Engineer: The target is a MarR family winged helix-turn-helix transcriptional regulator from Actinomycetes.

Target sequence: MTDDPSTNARRPLGYWLKHIDRRIEERFDELLAEDGLGRRHWQLCTTLARGPLDVEGLDEALAPFRSAREPTVRPLVDQLVARGWVMPSGDGALALTEEGRARHAEVAERVGGFRARVAAGLAPDEYATLLRLLERVADNLDAPPDNRADNPRDNRGNDQVGVT

Starting binder: MSEEERRFLREQKRARRLAREAIRRYADADEETRRRLRVILKMIGMAKNLKQLQLVFAYVKYLGKDNPIIRELAEKLLQ

The predicted pose of the binder on its target:
Amino acid sequence: MTDDPSTNARRPLGYWLKHIDRRIEERFDELLAEDGLGRRHWQLCTTLARGPLDVEGLDEALAPFRSAREPTVRPLVDQLVARGWVMPSGDGALALTEEGRARHAEVAERVGGFRARVAAGLAPDEYATLLRLLERVADNLDAPPDNRADNPRDNRGNDQVGVT
Amino acid sequence: MSEEERRFLREQKRARRLAREAIRRYADADEETRRRLRVILKMIGMAKNLKQLQLVFAYVKYLGKDNPIIRELAEKLLQ
Repeated sequence: MTDDPSTNARRPLGYWLKHIDRRIEERFDELLAEDGLGRRHWQLCTTLARGPLDVEGLDEALAPFRSAREPTVRPLVDQLVARGWVMPSGDGALALTEEGRARHAEVAERVGGFRARVAAGLAPDEYATLLRLLERVADNLDAPPDNRADNPRDNRGNDQVGVT
Repeated sequence: MSEEERRFLREQKRARRLAREAIRRYADADEETRRRLRVILKMIGMAKNLKQLQLVFAYVKYLGKDNPIIRELAEKLLQ
């Protein structure tokens, strides 16, 4: 069965991807705000939960999340130190304090609960199947253009999922 | 109270005083410098023993590499 984007009852894939991504981000931000945290503060704490890093290492780890207004992590570190969550740990490295580890763990539990709610109502393996199908779509988009289009009458019923 | 504990408390008290003096002296500095000075005071207060206090001083020296106001404080702390 093919989905025809012209049907009135159905939104196209791109609409749902943008909608879901935006709603996940909004709910994540709301969850963090309960503790007065921004997303970048959370990302920094999560990175330090894996182990101590110096400022250069933190800048590298958070590079995908860099803001034009804050090109380095230094202001975020200052704010977390002011909160009592981060301290120097030796050799130029920073680490979570005992309080910082405890508070990070509490927030991580709530984040885990949120992720579970995203999958709520899906049967066993439906979430895993959803991810495999999304990966297949991504693979199709990343593949070089096919110079020989598949014949519609030659419809194969099953493509291999999760090859990548 | 051990001799090491007394030394820690004495050094922590001196470090707090120096950081507070810097905060007052440079109240008209840029916002980032003022924030860093308050963060330094916070770190000094969070130290639990002499070893942690010394790690704070080393970190302040690192912060002072590109900021002359912070460098001045670091030099006083490490005396």

Analyst: All structures here, and all verdicts on whether binding rises, falls or holds, are computed rather than measured.

Engineer: Where does the binder with V56I stand relative to the baseline, our starting design?

Analyst: Behind it in predicted binding, so Val56 stays. On the binder's third helix, valine only grazes the target's Met87 and Pro88. Isoleucine rests against Met87 and the binder's Tyr62 gains contact with target Val55, but the binder's Lys42 loses target Val81. The extra methyl group may shift how the helices sit.

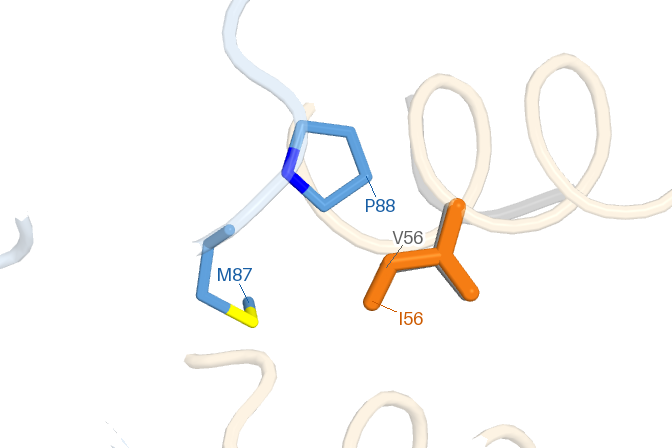
V56I near target Met87 and Pro88, with the old side chain gray, the new one orange and target residues blue. Each close-up shows one of several predicted models, with close polar atoms joined by dashes; some don't hold up in repeat predictions, and the text doesn't count them.

Engineer: Would Y59L tighten or loosen the grip on the target?

Analyst: Loosen it greatly, the predictions say. Tyr59, also on the binder's third helix, lies against the target's Pro88 and Leu94. With leucine, no reliable bound arrangement emerges. Aromatic rings stack well against proline, and a shorter, branched side chain probably cannot cover the same surface.

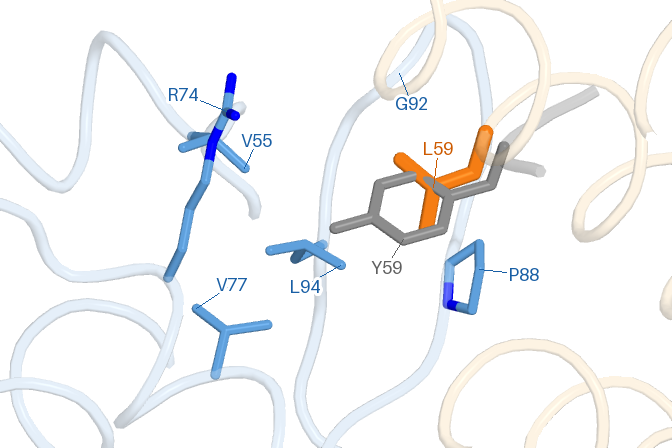
Y59L with target residues including Val55, Pro88 and Leu94.

Engineer: How do L55E and Y59I together affect the binder?

Analyst: They are predicted to leave it far below the baseline, without a convincing fit. The binder's Leu55, on the third helix, normally leans on target Ser89. This variant puts a charge there and again removes the ring from target Pro88 and Leu94. Losing the ring could be enough, so the glutamate cannot be judged separately.

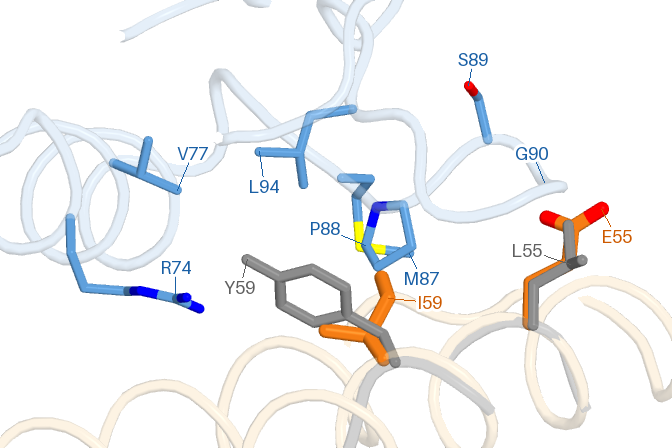
L55E and Y59I laid onto the baseline's pose, near target residues including Pro88, Ser89 and Leu94.

Engineer: With R36W, would you call the binder stronger or weaker?

Analyst: Much weaker, as modelled. Arg36, on the binder's second helix, lies against the target's Arg74 despite their shared positive charge. Tryptophan removes that repulsion, yet the complex can no longer be placed with confidence. Its rigid bulk may not fit where a flexible arginine does.

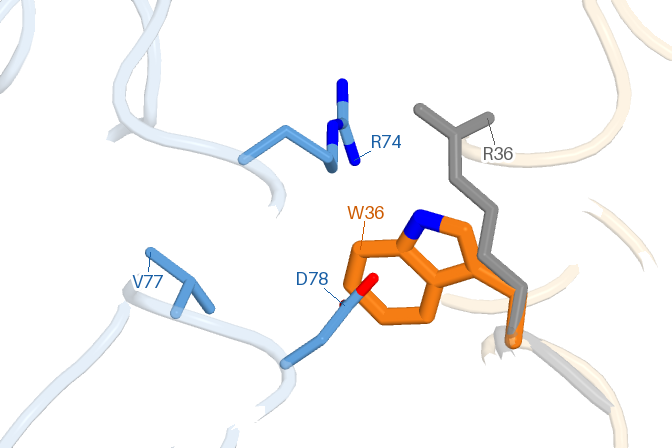
R36W laid onto the baseline's pose beside target Arg74, Val77 and Asp78.

Engineer: Where does I69V stand against the baseline?

Analyst: Level in predicted binding, so it is not adopted. The position is on the binder's fourth helix, and neither side chain keeps contact with the target. Trimming a methyl group there seems harmless.

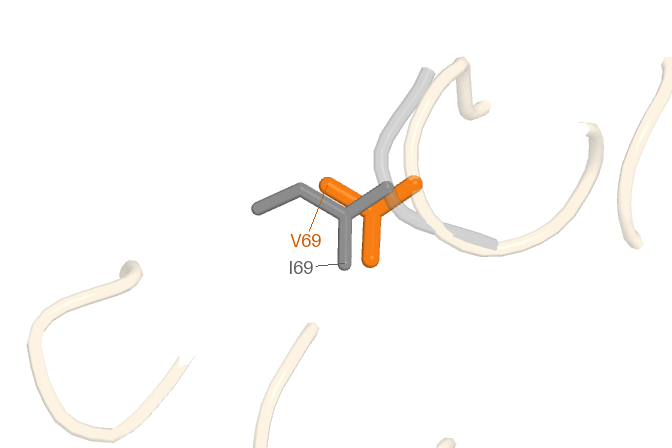
I69V, with no target residue near enough to draw.

Engineer: Does L63N tighten or loosen the grip?

Analyst: Neither, by prediction, and Leu63 stays. This leucine on the binder's third helix has no lasting target contact, while asparagine brushes the target's Val55 and Arg74. The binder's Tyr62 also gains a hydrogen bond to target Asp54 and contact with Gly92. Exposed polar contacts compete with water, which may explain why they add so little.

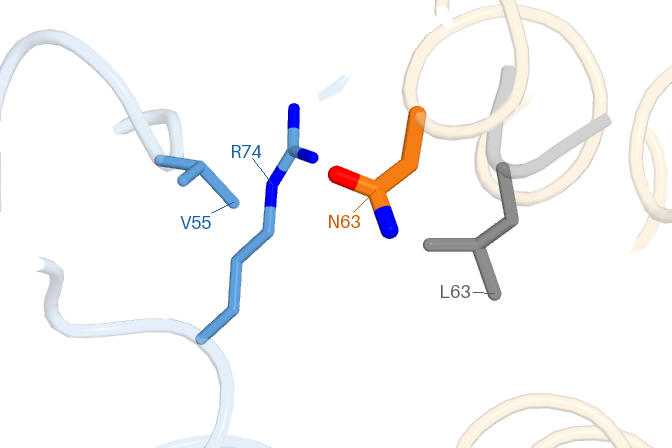
L63N near target Val55 and Arg74.

Engineer: How does R36E affect the binder?

Analyst: It is expected to match the baseline, which stays unchanged. Glutamate turns the repulsion with target Arg74 into a salt bridge, but it also sits near the target's negative Asp78. With opposite charges side by side on the target, either charge at binder position 36 meets an unfavorable neighbor, and the effects may cancel.

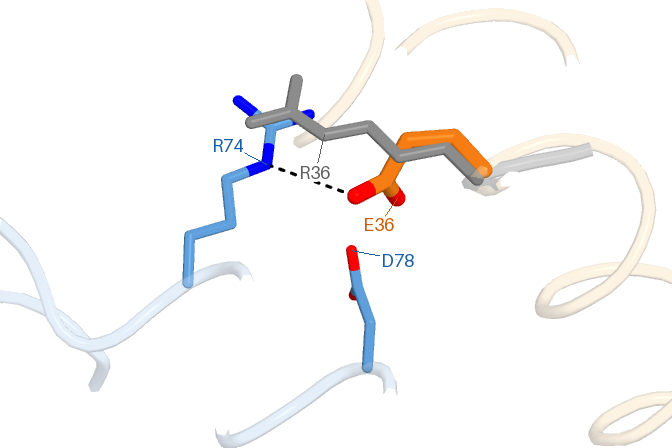
R36E beside target Arg74 and Asp78.

Engineer: Would A47L make a stronger or weaker binder?

Analyst: A far weaker one, according to the predictions. Ala47, in the loop after the binder's second helix, just reaches target Met87. Leucine might seem a good hydrophobic partner for methionine, but no dependable complex results. There may be too little room, either against the target or within the binder's own fold.

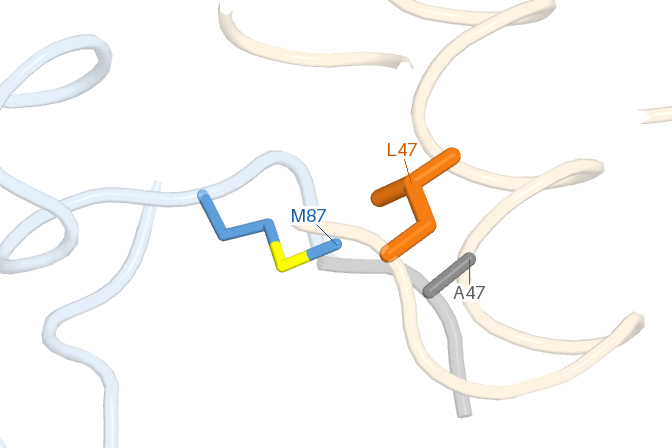
A47L next to target Met87.

Engineer: Where does Y62K stand relative to the baseline?

Analyst: Ahead in predicted binding, and it becomes the new baseline. Tyr62, on the binder's third helix, only skims the target's Val55 and Arg74. Lysine instead forms a salt bridge with target Glu56. A long, positive side chain plausibly suits this acidic edge better than a ring with little to rest on.

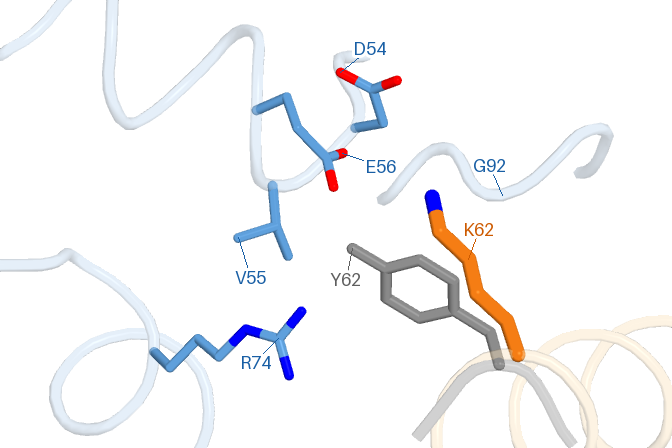
Y62K with target residues including Asp54, Val55, Glu56 and Arg74.

Engineer: Would M43S tighten or loosen the grip?

Analyst: The modelled grip loosens sharply. Met43 reaches from the binder's second helix onto the target's Met87 and Pro88. With serine, the binder finds no trustworthy placement. A short, polar side chain presumably leaves that nonpolar patch uncovered.

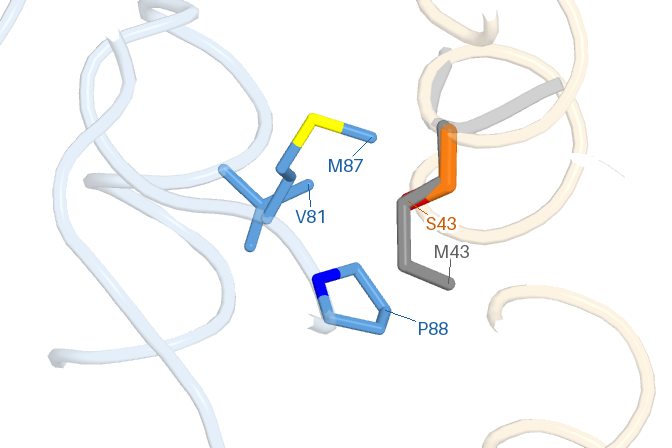
M43S facing target Val81, Met87 and Pro88.

Engineer: How does the pair V39I and A47M affect the binder?

Analyst: It is predicted to fall well short of the baseline, with no clear bound arrangement. Val39, on the binder's second helix, sits against target Asp78 and Val81, while the binder's Ala47 lightly meets Met87. Both swaps add bulk. Crowding at position 47 would agree with the leucine result, but either swap could contribute.

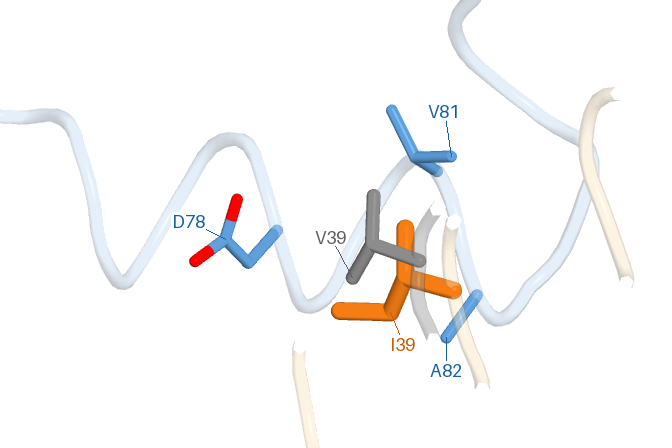
V39I near target Asp78, Val81 and Ala82.

Engineer: With M43K and Y59N, is the binder stronger or weaker?

Analyst: Far weaker in the predictions, and its position on the target becomes uncertain. The binder's Met43 and Tyr59 both press on target Pro88, with Met43 also meeting Met87 and Tyr59 meeting Leu94. A charged lysine and a small, polar asparagine seem poorly suited to that surface, though their effects cannot be separated.

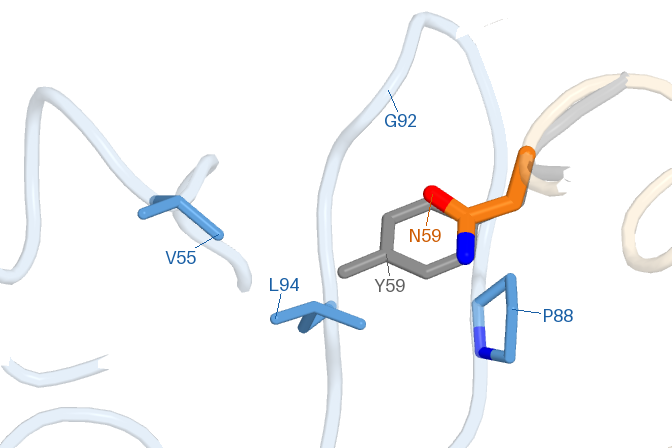
Y59N laid onto the baseline's pose near target Val55, Pro88, Gly92 and Leu94.

Engineer: Where does the variant with R36A and L55A stand?

Analyst: Ahead of the baseline in predicted binding, so both swaps join Y62K. The binder's Ala36 only grazes target Arg74, with the repulsion gone, and its Ala55 nestles against target Pro88 as well as Ser89. The binder's Lys62 adds a salt bridge to target Asp54 and its Leu63 settles against Arg74, although its Met43 loses Met87. Smaller side chains may let the helices seat more closely, but neither swap can take the credit alone.

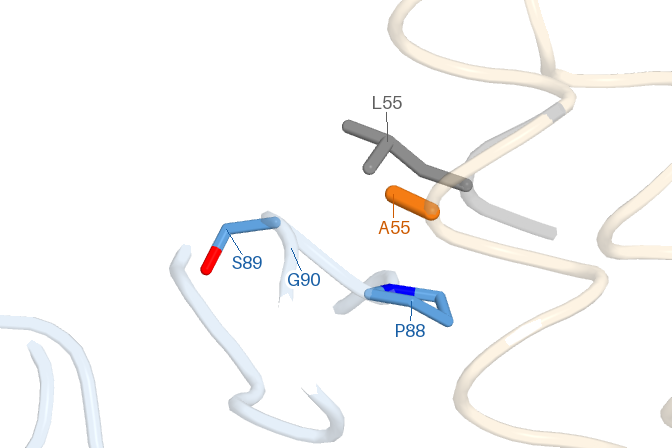
L55A beside target Pro88, Ser89 and Gly90.

Engineer: Do A36R and L63E together tighten or loosen the grip?

Analyst: Neither, as computed, so the baseline stands. The binder's Arg36 brings back the repulsion with target Arg74, while its Glu63 replaces leucine's packing there with a salt bridge. The binder's Lys62 trades its bridges to target Asp54 and Glu56 for a hydrogen bond to the Asp91 backbone. The binder's Ala58 and Tyr59 also gain contact with target Asp91 and Gly92, respectively. Gains and losses appear to balance.

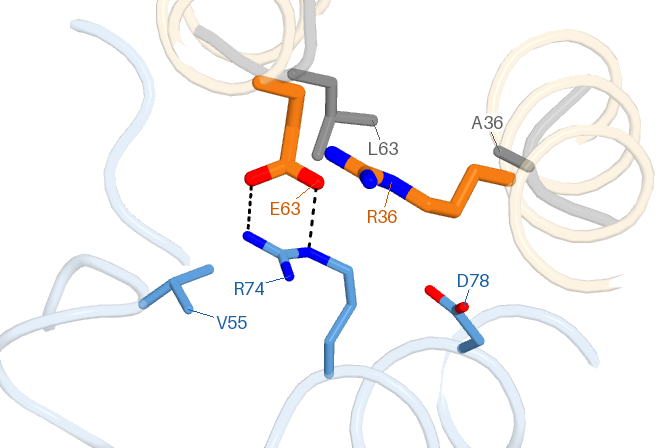
A36R and L63E near target Val55, Arg74 and Asp78.

Engineer: How does E32D affect the binder?

Analyst: It is predicted to match the baseline and is set aside. Glu32, on the binder's second helix, only just reaches target Arg74, and the shorter aspartate makes no steady contact. So faint a touch probably contributes little.

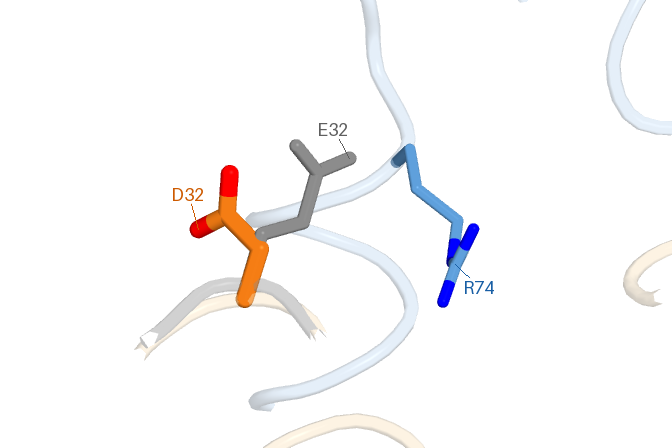
E32D near target Arg74.

Engineer: Would K42R give a stronger or weaker binder?

Analyst: Neither; predicted binding is comparable, and Lys42 stays. From the binder's second helix, both long side chains lie across the target's Val81 and Ala82. Arginine adds a hydrogen bond to the Ala82 backbone, and the binder's Met43 regains target Met87, without a clear benefit. The packing they share may matter more than the charged tip.

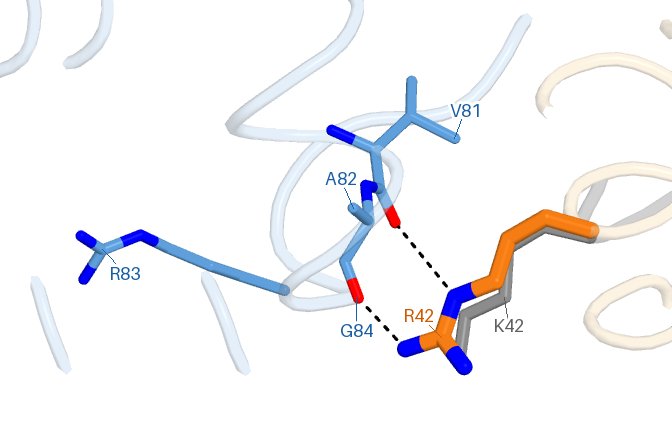
K42R with target Val81, Ala82, Arg83 and Gly84.

Engineer: Where does the variant with A27S and V60A stand?

Analyst: Level with the baseline in predicted binding, so neither is kept. Binder positions 27, in a loop, and 60, on the third helix, have no stable target contact before or after. Elsewhere, the binder's Met43 and Ala58 gain target Met87 and Asp91, respectively, while its Lys42 loses Val81 and its Lys62 loses the bridge to Glu56. Local contacts do not explain these shifts.

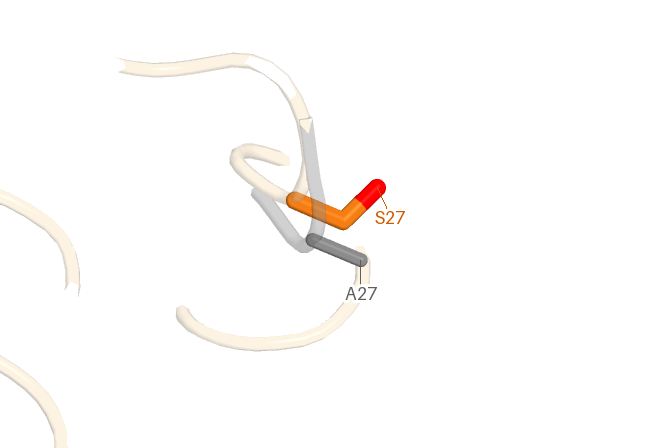
A27S, with no target residue close enough to show.

Engineer: Which design comes out best overall?

Analyst: The one carrying R36A, L55A and Y62K. It is predicted to bind far better than the starting design, with a confidently modelled interface.

Final binder: MSEEERRFLREQKRARRLAREAIRRYADADEETRRALRVILKMIGMAKNLKQLQAVFAYVKKLGKDNPIIRELAEKLLQ

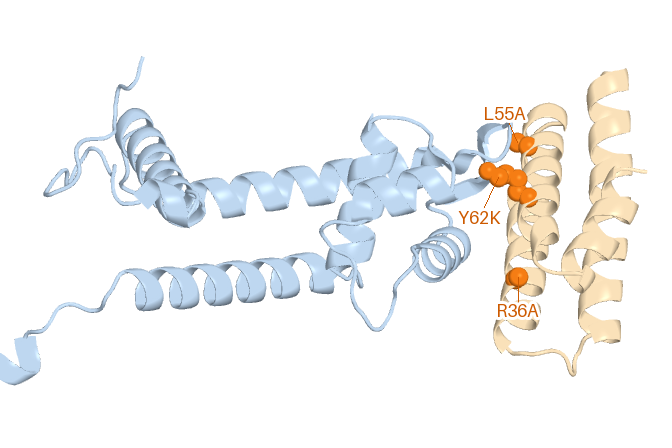
The whole final complex, with the target pale blue, the binder pale orange and side chains that differ from the start as orange spheres.

Engineer: What does this target want from a binder?

Analyst: The predictions favor nonpolar packing around the target's Pro88. The binder's aromatic Tyr59 covers target Val55, Pro88 and Leu94, and its long, hydrophobic Met43 covers Val81 and Pro88. Every variant that replaces either fares far worse. Beside them, the binder's compact Ala55 and Val56 also meet Pro88.

Along the binder's second helix, Val39 rests on target Asp78 and Val81, a long lysine or arginine at position 42 spans Val81 and Ala82, and Met46 covers Gly84 and Met87. At the charged edges, the binder's Arg35 pairs with target Asp78, and its Leu63 lies against Arg74. A positive side chain at binder position 62 is favored, facing target Asp54 and Glu56, although those salt bridges can be lost without a predicted cost when other contacts form. Alanine at binder positions 36 and 55 is favored as a pair.

The predictions argue against a bulky ring at binder position 36, larger side chains at 47 or 56, polar replacements at 43, and giving up the ring at 59. An added salt bridge or hydrogen bond does not always improve predicted binding, especially beside target Arg74, where the neighboring Asp78 carries the opposite charge.